The target was a bacterial ChrR-like cupin domain-containing protein.

Target sequence: MELHADLSHRALLDTSALAWMPSPMAGVERRLLDRRGGEVARATSIVRYAPGSRFERHVHGGGEEILVLDGVFQDEQGSYPAGSWLRNPPGSVHRPWSEVGCTIWVKTGHLPATLGPDGSEA

Starting nanobody, numbered sequentially along the chain: EVQLVESGGGVVQPGRSLRLSCAASGFTISDYWMHWVRQAPGKGLEWIGNIDSDGTTKYNPSLKSLVTISRDDSTNTLYLQMNSLRAEDTAIYYCARAAKKKEQHGPHDFDDYWGKGTLVTVSS

Backbone model:
């Protein structure tokens, strides 16, 4: 599925008008902003965690960047209130949760997965 | 190989009904949560609804009276019935398979599989 995937074109959305898409993880819902690629995708979304939400430990193959828009986002390394920005590099692993609930903006799969032998992006 | 193929789109007049199909291969459709999602020209994705593994459906509240999702396990096919179509229902309609909880890498790490979509044009 390709959503606003032509990066040569400006995209503009009212994200507050988007419906929340449920996930198999109870209390976790998404608003999709863009997506490019197949099985391993570059994607941007807004994600809402209900209070007490938890994910299993997972790997960020293409990395991720998060801006906390509301509430508190948590992992094994800390608690991140609204206004926090995070980068989890490619190959990093963590288990996210939110005790009080949160809303985040997140981009995934957009960082270089590995560097080439000469230090260039792979 | 996991594949999802939507069909049944086309040009329809306002007020008519249309049923879309999503043929699934490479997995058993009743083992997963399945979604219908649409994208109108120049807009973002709008979630229509889903059916979970036990057959329970949920719908976008703004569309609930207009749509019905069903599944035929014997043909491994997901359906979207749409009634009383309006010009604003013109969109590409996608089916999607959600990852299971055990297999999910995170809600923002999309392991979901999506079809290529089928175009519905509501025009007089």
């Amino acid at each position: 599925m390709e959503l606003h995937a032509d990066l040569s074109h400006r995209a503009l959305l009212d994200t507050s008008a988007l419906a929340w898409m449920p996930s198999p993880m109870a209390g976790v819902e998404r608003r999709l902003l863009d997506r490019r690629g197949g099985e391993v995708a570059r994607a941007t979304s807004i994600v809402r965690y209900a209070p007490g939400s938890r994910f299993e430990r997972h790997v960020h193959g293409g990395g991720e960047e998060i801006l906390v828009l509301d509430g508190v986002f948590q992992d094994e390394q800390g608690s991140y209130p609204a206004g926090s920005w995070l980068r989890n590099p490619p190959g990093s692993v963590h288990r996210p949760w939110s005790e009080v609930g949160c809303t985040i903006w997140v981009k995934t799969g957009h960082l270089p997965a590995t560097l080439g032998p000469d230090g260039s992006e792979a | 190989e996991v594949q999802l193929v939507e069909s049944g789109g086309g040009v329809v007049q306002p007020g008519r009904s249309l049923r879309l199909s999503c043929a699934a291969s490479g997995f058993t459709i009743s083992d997963y949560w399945m979604h219908w999602v649409r994208q109108a020209p120049g807009k973002g994705l709008e979630w229509i609804g889903n059916i979970d593994s036990d057959g329970t459906t949920k719908y976008n509240p703004s569309l609930k009276s207009l749509v019905t999702i069903s599944r035929d396990d014997s043909t491994n096919t997901l359906y979207l019935q749409m009634n009383s179509l309006r010009a604003e229902d013109t969109a590409i309609y996608y089916c999607a398979r959600a990852a299971k909880k055990k297999e999910q890498h995170g809600p923002h790490d999309f392991d979901d599989y999506w079809g290529k979509g089928t175009l519905v044009t509501v025009s007089s």

Every structure and effect described here was computed, and none was confirmed by experiment.

## Variant 1: positions 50 and 110

The predicted effect on binding of Asn50 to Arg in CDR2, together with Phe110 to Tyr in CDR3, was strongly negative. In the starting design, Asn50 grazed target Pro22, while Phe110 lay against target Arg30, Leu32, Arg35 and Ala43. The variant could not be placed reliably, so neither the new charge nor the added hydroxyl could be singled out. The starting design remained the template for further substitutions.

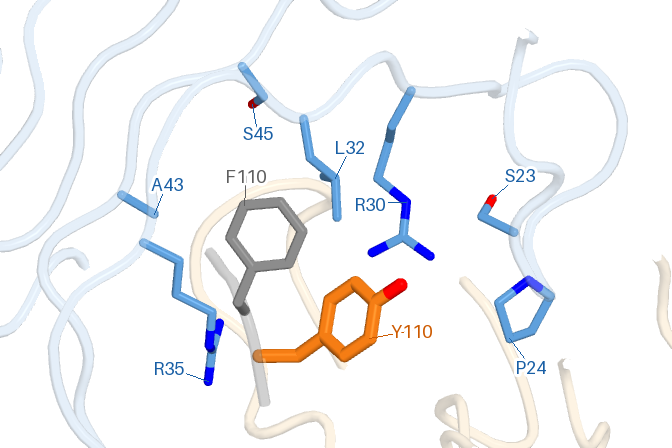
Phe110 to Tyr is overlaid on the template's pose near target Arg30, Leu32, Arg35 and Ala43, with the old side chain gray, the new one orange and target residues blue. Each close-up shows one of several predicted models, with close polar atoms joined by dashes; the description keeps to bonds found in a majority of the models.

## Variant 2: position 111

With Asp111 to Phe in CDR3, the binder was predicted to grip the target less tightly. Asp111 had made only marginal contact with target Glu39. Removing an acid near another acid might have seemed helpful, but the variant's placement was too uncertain to show what the ring did. The substitution was not kept.

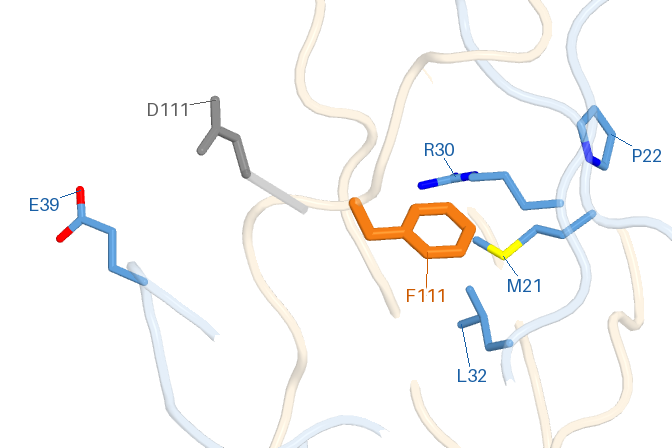
Asp111 to Phe is overlaid on the template's pose, with target Met21, Pro22, Arg30, Leu32 and Glu39.

## Variant 3: position 106

Against the template, Gly106 to Ile in CDR3 was predicted to give a poorer binder and was dropped. Gly106 had just reached target Phe55 and His58, and no dependable arrangement emerged for isoleucine. A branched side chain may have crowded the site or restricted a backbone shape that glycine allowed.

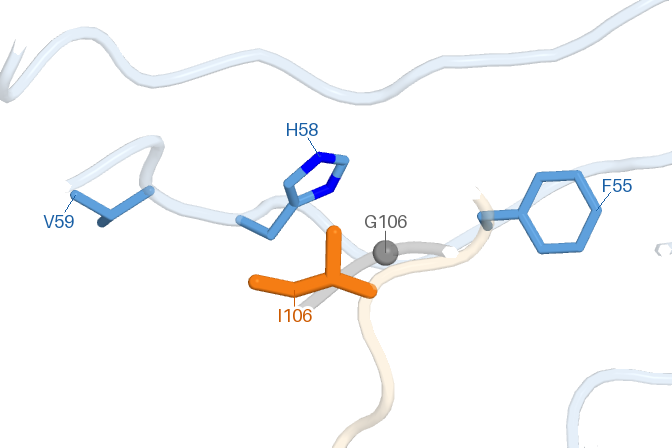
Gly106 to Ile is shown beside target Phe55, His58 and Val59.

## Variant 4: position 50

Asn50 to Leu in CDR2 had a positive effect on predicted binding. Where asparagine had only brushed target Pro22, leucine settled against it, although binder Phe110 lost contact with target Ala43. A nonpolar side chain probably suited the proline ring better than a polar amide did. This variant became the template.

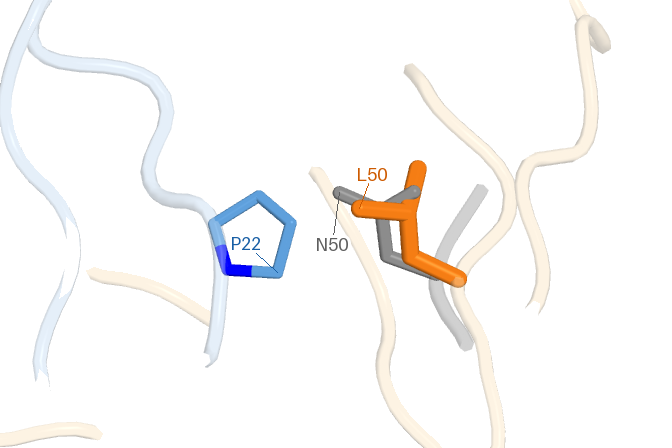
Asn50 to Leu is shown beside target Pro22.

## Variant 5: position 103

The Glu103 to Asp form was expected to hold the target about as tightly as the template did. Neither acid made a consistent target contact from this CDR3 position, so shortening the side chain while preserving its charge probably disturbed little. The template kept Glu103.

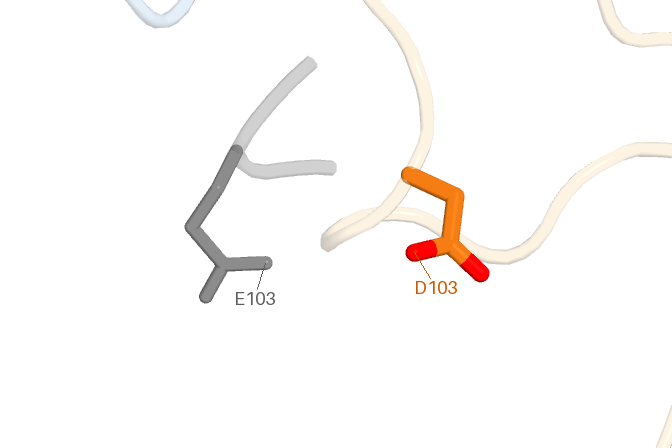
Glu103 to Asp is shown with the template overlaid on the new pose and no target residue near enough to draw.

## Variant 6: position 105

Relative to the template, His105 to Met in CDR3 was predicted to weaken the binder. A backbone hydrogen bond to target His58 gave way to methionine packing against target Pro24. Binder Asp109 gained a backbone hydrogen bond to target Arg30, and Phe110 regained target Ala43. These additions apparently did not make up for the lost attachment, and His105 stayed.

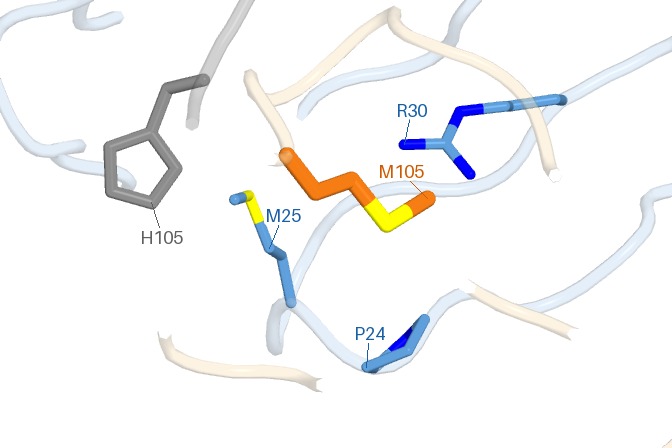
His105 to Met is shown near target Pro24, Met25 and Arg30, with the template overlaid on the new pose.

## Variant 7: position 99

The computed effect of Ala99 to Pro in CDR3 on binding was positive. Both residues only skimmed target Pro24, so the contacts did not explain the gain. Proline restricts backbone motion and may have steadied the base of the loop. Pro99 joined Leu50 in the template.

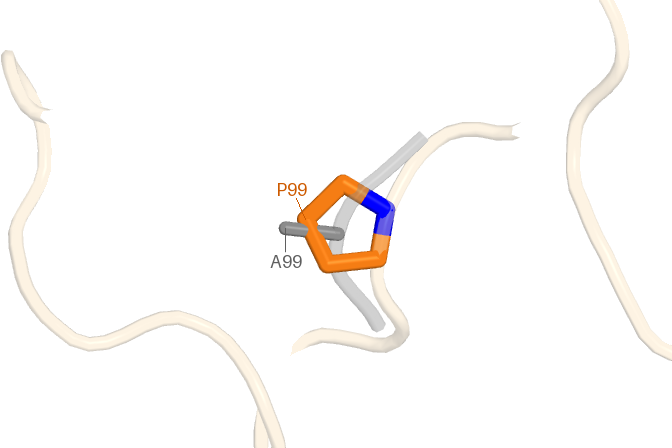
Ala99 to Pro is shown with no target residue close enough to draw.

## Variant 8: positions 98 and 106

Carrying both Ala98 to Trp and Gly106 to Asp in CDR3, the binder was predicted to grip less tightly. Ala98 had rested on target Pro24, and tryptophan extended that contact to Pro22 and Ser23. Gly106 had lightly touched target Met25 and His58. Aspartate made a backbone hydrogen bond to target His58 and a hydrogen bond to His60, but brought its negative charge close to target Glu64.

The binder also shifted, gaining some packing elsewhere while separating its Trp33, His35 and Leu50 from target Ser23, Met21 and Pro22, respectively. Bulk, repulsion or both could have been responsible, and neither substitution was kept.

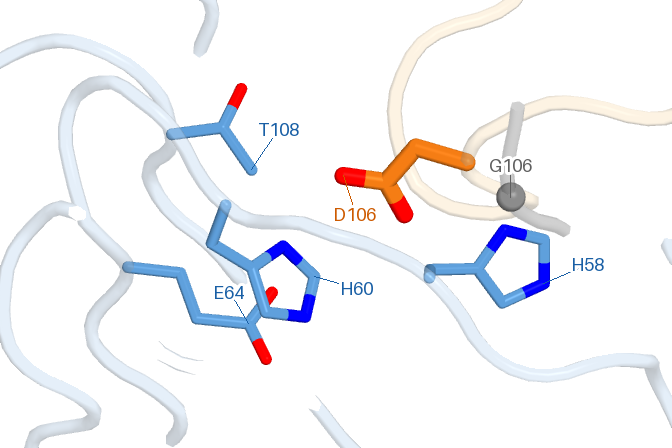
Gly106 to Asp is shown among target His58, His60, Glu64 and Thr108.

## Variant 9: position 111

Made on the template containing Leu50 and Pro99, Asp111 to Phe was predicted to leave a poorer binder. Aspartate had no stable target contact here, whereas phenylalanine reached target Met21. Despite some new contacts elsewhere, binder Trp114 lost its own contact with Met21, and binder Asp112 lost its salt bridge to target Arg30. Giving up that charge pair may have cost more than the ring supplied. The template was unchanged.

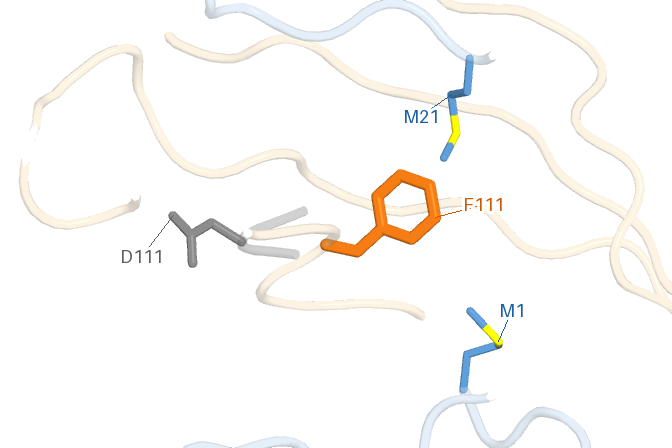
Asp111 to Phe is shown beside target Met1 and Met21.

## Variant 10: position 109

The modelled effect of Asp109 to Leu in CDR3 on binding was roughly neutral. Aspartate had glancing contacts with target Arg30, His60 and Thr108, while leucine packed against that threonine. The position seemed to tolerate either a charged or a nonpolar side chain, and Asp109 was retained.

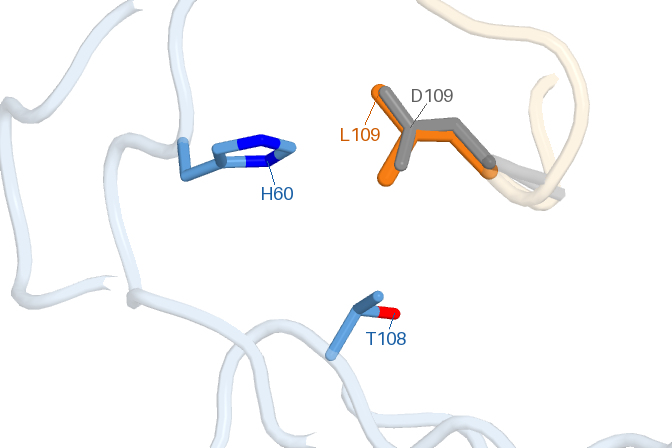
Asp109 to Leu is shown beside target His60 and Thr108.

## Variant 11: position 35

The His35 to Tyr form, altered in CDR1, was predicted to hold the target less firmly and was set aside. Both rings lay against target Met21, so the contacts offered no clear explanation. The larger tyrosine may simply have fitted the available space less well.

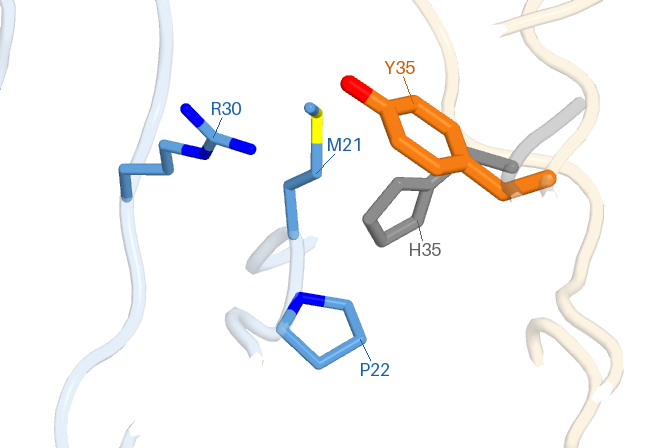
His35 to Tyr is shown near target Met21, Pro22 and Arg30.

## Variant 12: position 50

Compared with the template, Leu50 to Ile in CDR2 gave a poorer predicted binder. Leucine had pressed against target Pro22, but isoleucine maintained no target contact. Because these nonpolar residues differ in where they branch, the result suggested that shape mattered as well as hydrophobicity. Leu50 stayed.

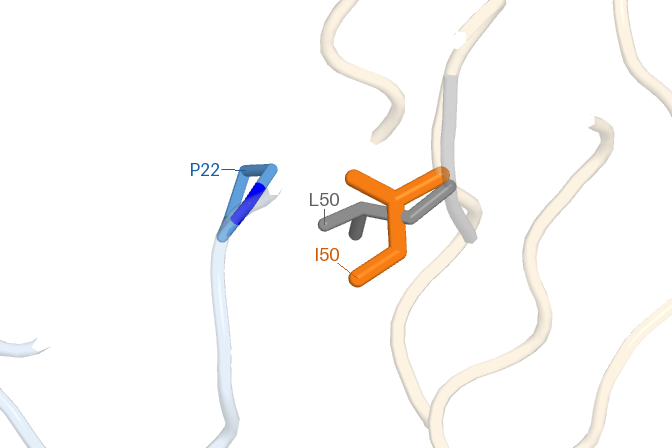
Leu50 to Ile is shown beside target Pro22.

## Variant 13: positions 50 and 106

Together, Leu50 to Asn in CDR2 and Gly106 to Pro in CDR3 had a strongly negative effect on predicted binding. Asparagine reduced the packing at target Pro22 to a faint touch. Proline lay more fully against target His58 than glycine had, but binder Gln104 lost target Met25. Undoing the earlier gain at position 50 probably contributed, although proline's share could not be separated. Both substitutions were discarded.

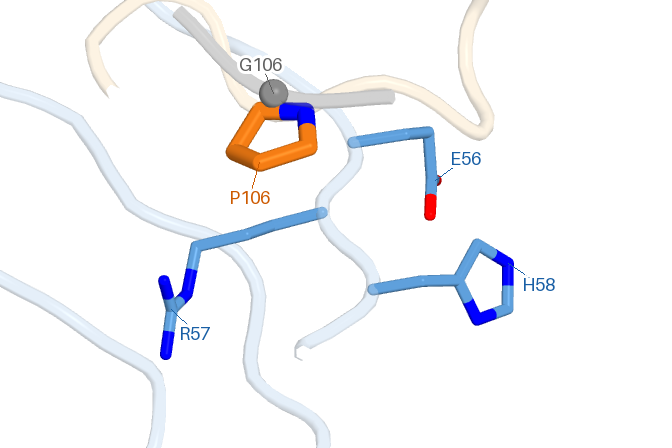
Gly106 to Pro is shown near target Glu56, Arg57 and His58.

## Variant 14: position 108

With His108 to Asp in CDR3, the binder's predicted grip loosened. Histidine had nestled among target Val47, Glu64, Phe73 and Val106, forming hydrogen bonds to Tyr49 and Glu64. Aspartate instead touched target Thr108 and placed a like charge near Glu64, while the contacts of binder His105 and Pro107 rearranged. Lost hydrogen bonds, reduced packing and repulsion were all plausible costs, and His108 was kept.

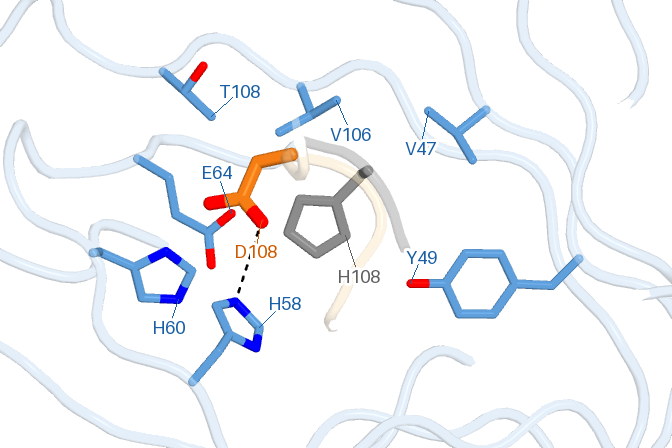
His108 to Asp is shown among target Val47, Tyr49, Glu64, Val106 and Thr108.

## Variant 15: positions 50 and 108

Against the template, Leu50 to Arg in CDR2 with His108 to Thr in CDR3 was predicted to leave a far poorer binder. The pair removed both the nonpolar partner of target Pro22 and the ring that had hydrogen-bonded to target Tyr49 and Glu64. No trustworthy complex emerged, so the loss could not be divided between them. Neither was carried forward.

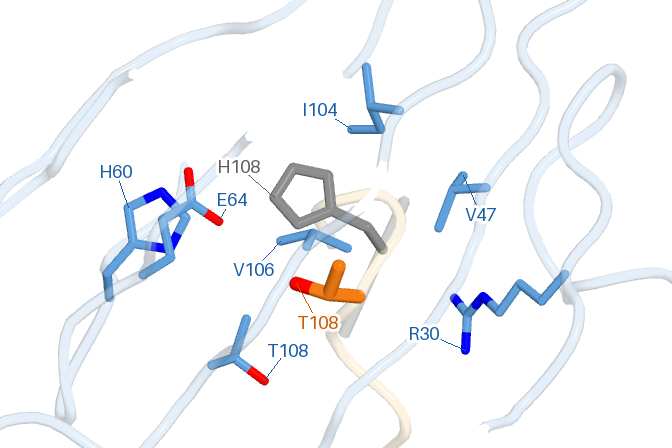
His108 to Thr is shown near target Val47, Glu64, Ile104 and Val106.

## Variant 16: position 108

The expected effect of His108 to Trp on binding was negative. The larger CDR3 ring spread across target Tyr49, His58, Glu64, Phe73, Pro96, Ile104, Val106 and Thr108. It preserved a hydrogen bond to target Glu64 but lacked histidine's bond to Tyr49. This pocket appeared to reward precise fit and polar pairing over sheer contact area, and the template retained histidine.

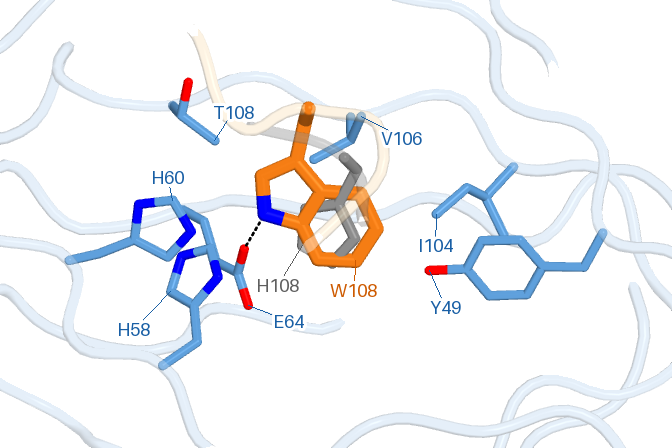
His108 to Trp is shown among target Tyr49, His58, Glu64, Ile104 and Val106.

## Variant 17: positions 98 and 111

The form combining Ala98 to Asp and Asp111 to Phe, both in CDR3, was predicted to grip the target more tightly. Asp98 preserved alanine's contact with target Pro24 and added a salt bridge to target Arg30. Phe111 lay against target Met1 and Met21, where aspartate had lacked a steady partner. Binder Trp33, Asn60 and Lys101 gained contacts with target Pro22, Ala19 and Met25, respectively, while binder Leu45 left target Leu32.

As in variant 9, binder Asp112 lost target Arg30 and binder Trp114 lost target Met21. This time Asp98 offered the arginine a replacement partner, which may have allowed the new aromatic packing to pay off. Asp98 was never tried alone, so the gain belonged to the pair, and both were kept.

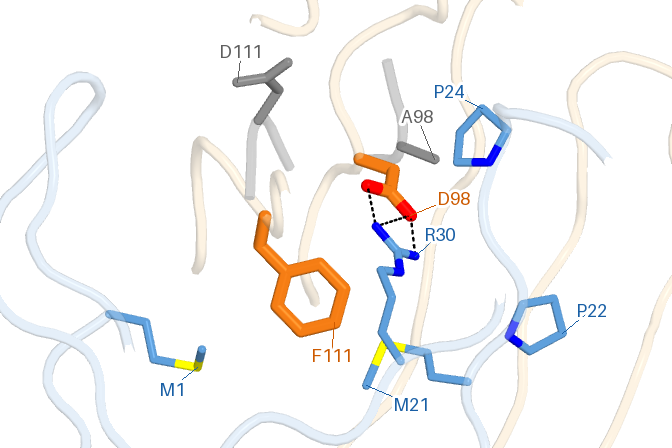
Ala98 to Asp and Asp111 to Phe are shown with target Met1, Met21, Pro22, Pro24 and Arg30.

## The resulting design

Variant 17 was the best design overall, carrying Asn50 to Leu, Ala98 to Asp, Ala99 to Pro and Asp111 to Phe. Its predicted binding was far better than that of the starting nanobody, and its interface was modelled with moderate confidence.

Final sequence: EVQLVESGGGVVQPGRSLRLSCAASGFTISDYWMHWVRQAPGKGLEWIGLIDSDGTTKYNPSLKSLVTISRDDSTNTLYLQMNSLRAEDTAIYYCARDPKKKEQHGPHDFFDYWGKGTLVTVSS

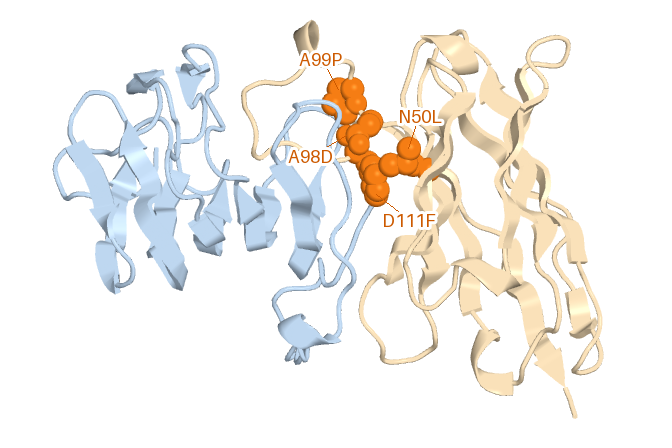
The whole final complex is shown with the target pale blue, the binder pale orange and the side chains that differ from the start as orange spheres.

## What the predictions favored

The predictions favored well-fitted, largely nonpolar cover for the target stretch from Met21 to Pro24. Binder Trp33, His35, Trp47 and Leu50 supplied much of it, with Phe110 and Phe111 also gathering around target Met21. Leucine suited position 50 better than asparagine or isoleucine, and histidine suited position 35 better than tyrosine. Framework residues Leu45 and Trp114 covered target Met1, although neither was varied.

In CDR3, the preferred arrangement placed Pro107 against target Tyr49, Phe55 and Pro96, and His108 within hydrogen-bonding reach of target Tyr49 and Glu64. Proline was favored at binder position 99, histidine at 105 and glycine at 106, possibly for loop shape. Positions 103 and 109 each tolerated the one substitution tried. Target Arg30 appeared to want an acidic partner, and Phe111 was favored only alongside Asp98, which provided one.

The predictions argued against adding packing at the expense of that salt bridge, bringing an acid close to target Glu64, or replacing binder His108 with a bulkier ring. Arginine at binder position 50 also looked best avoided, although it was tried only alongside other substitutions.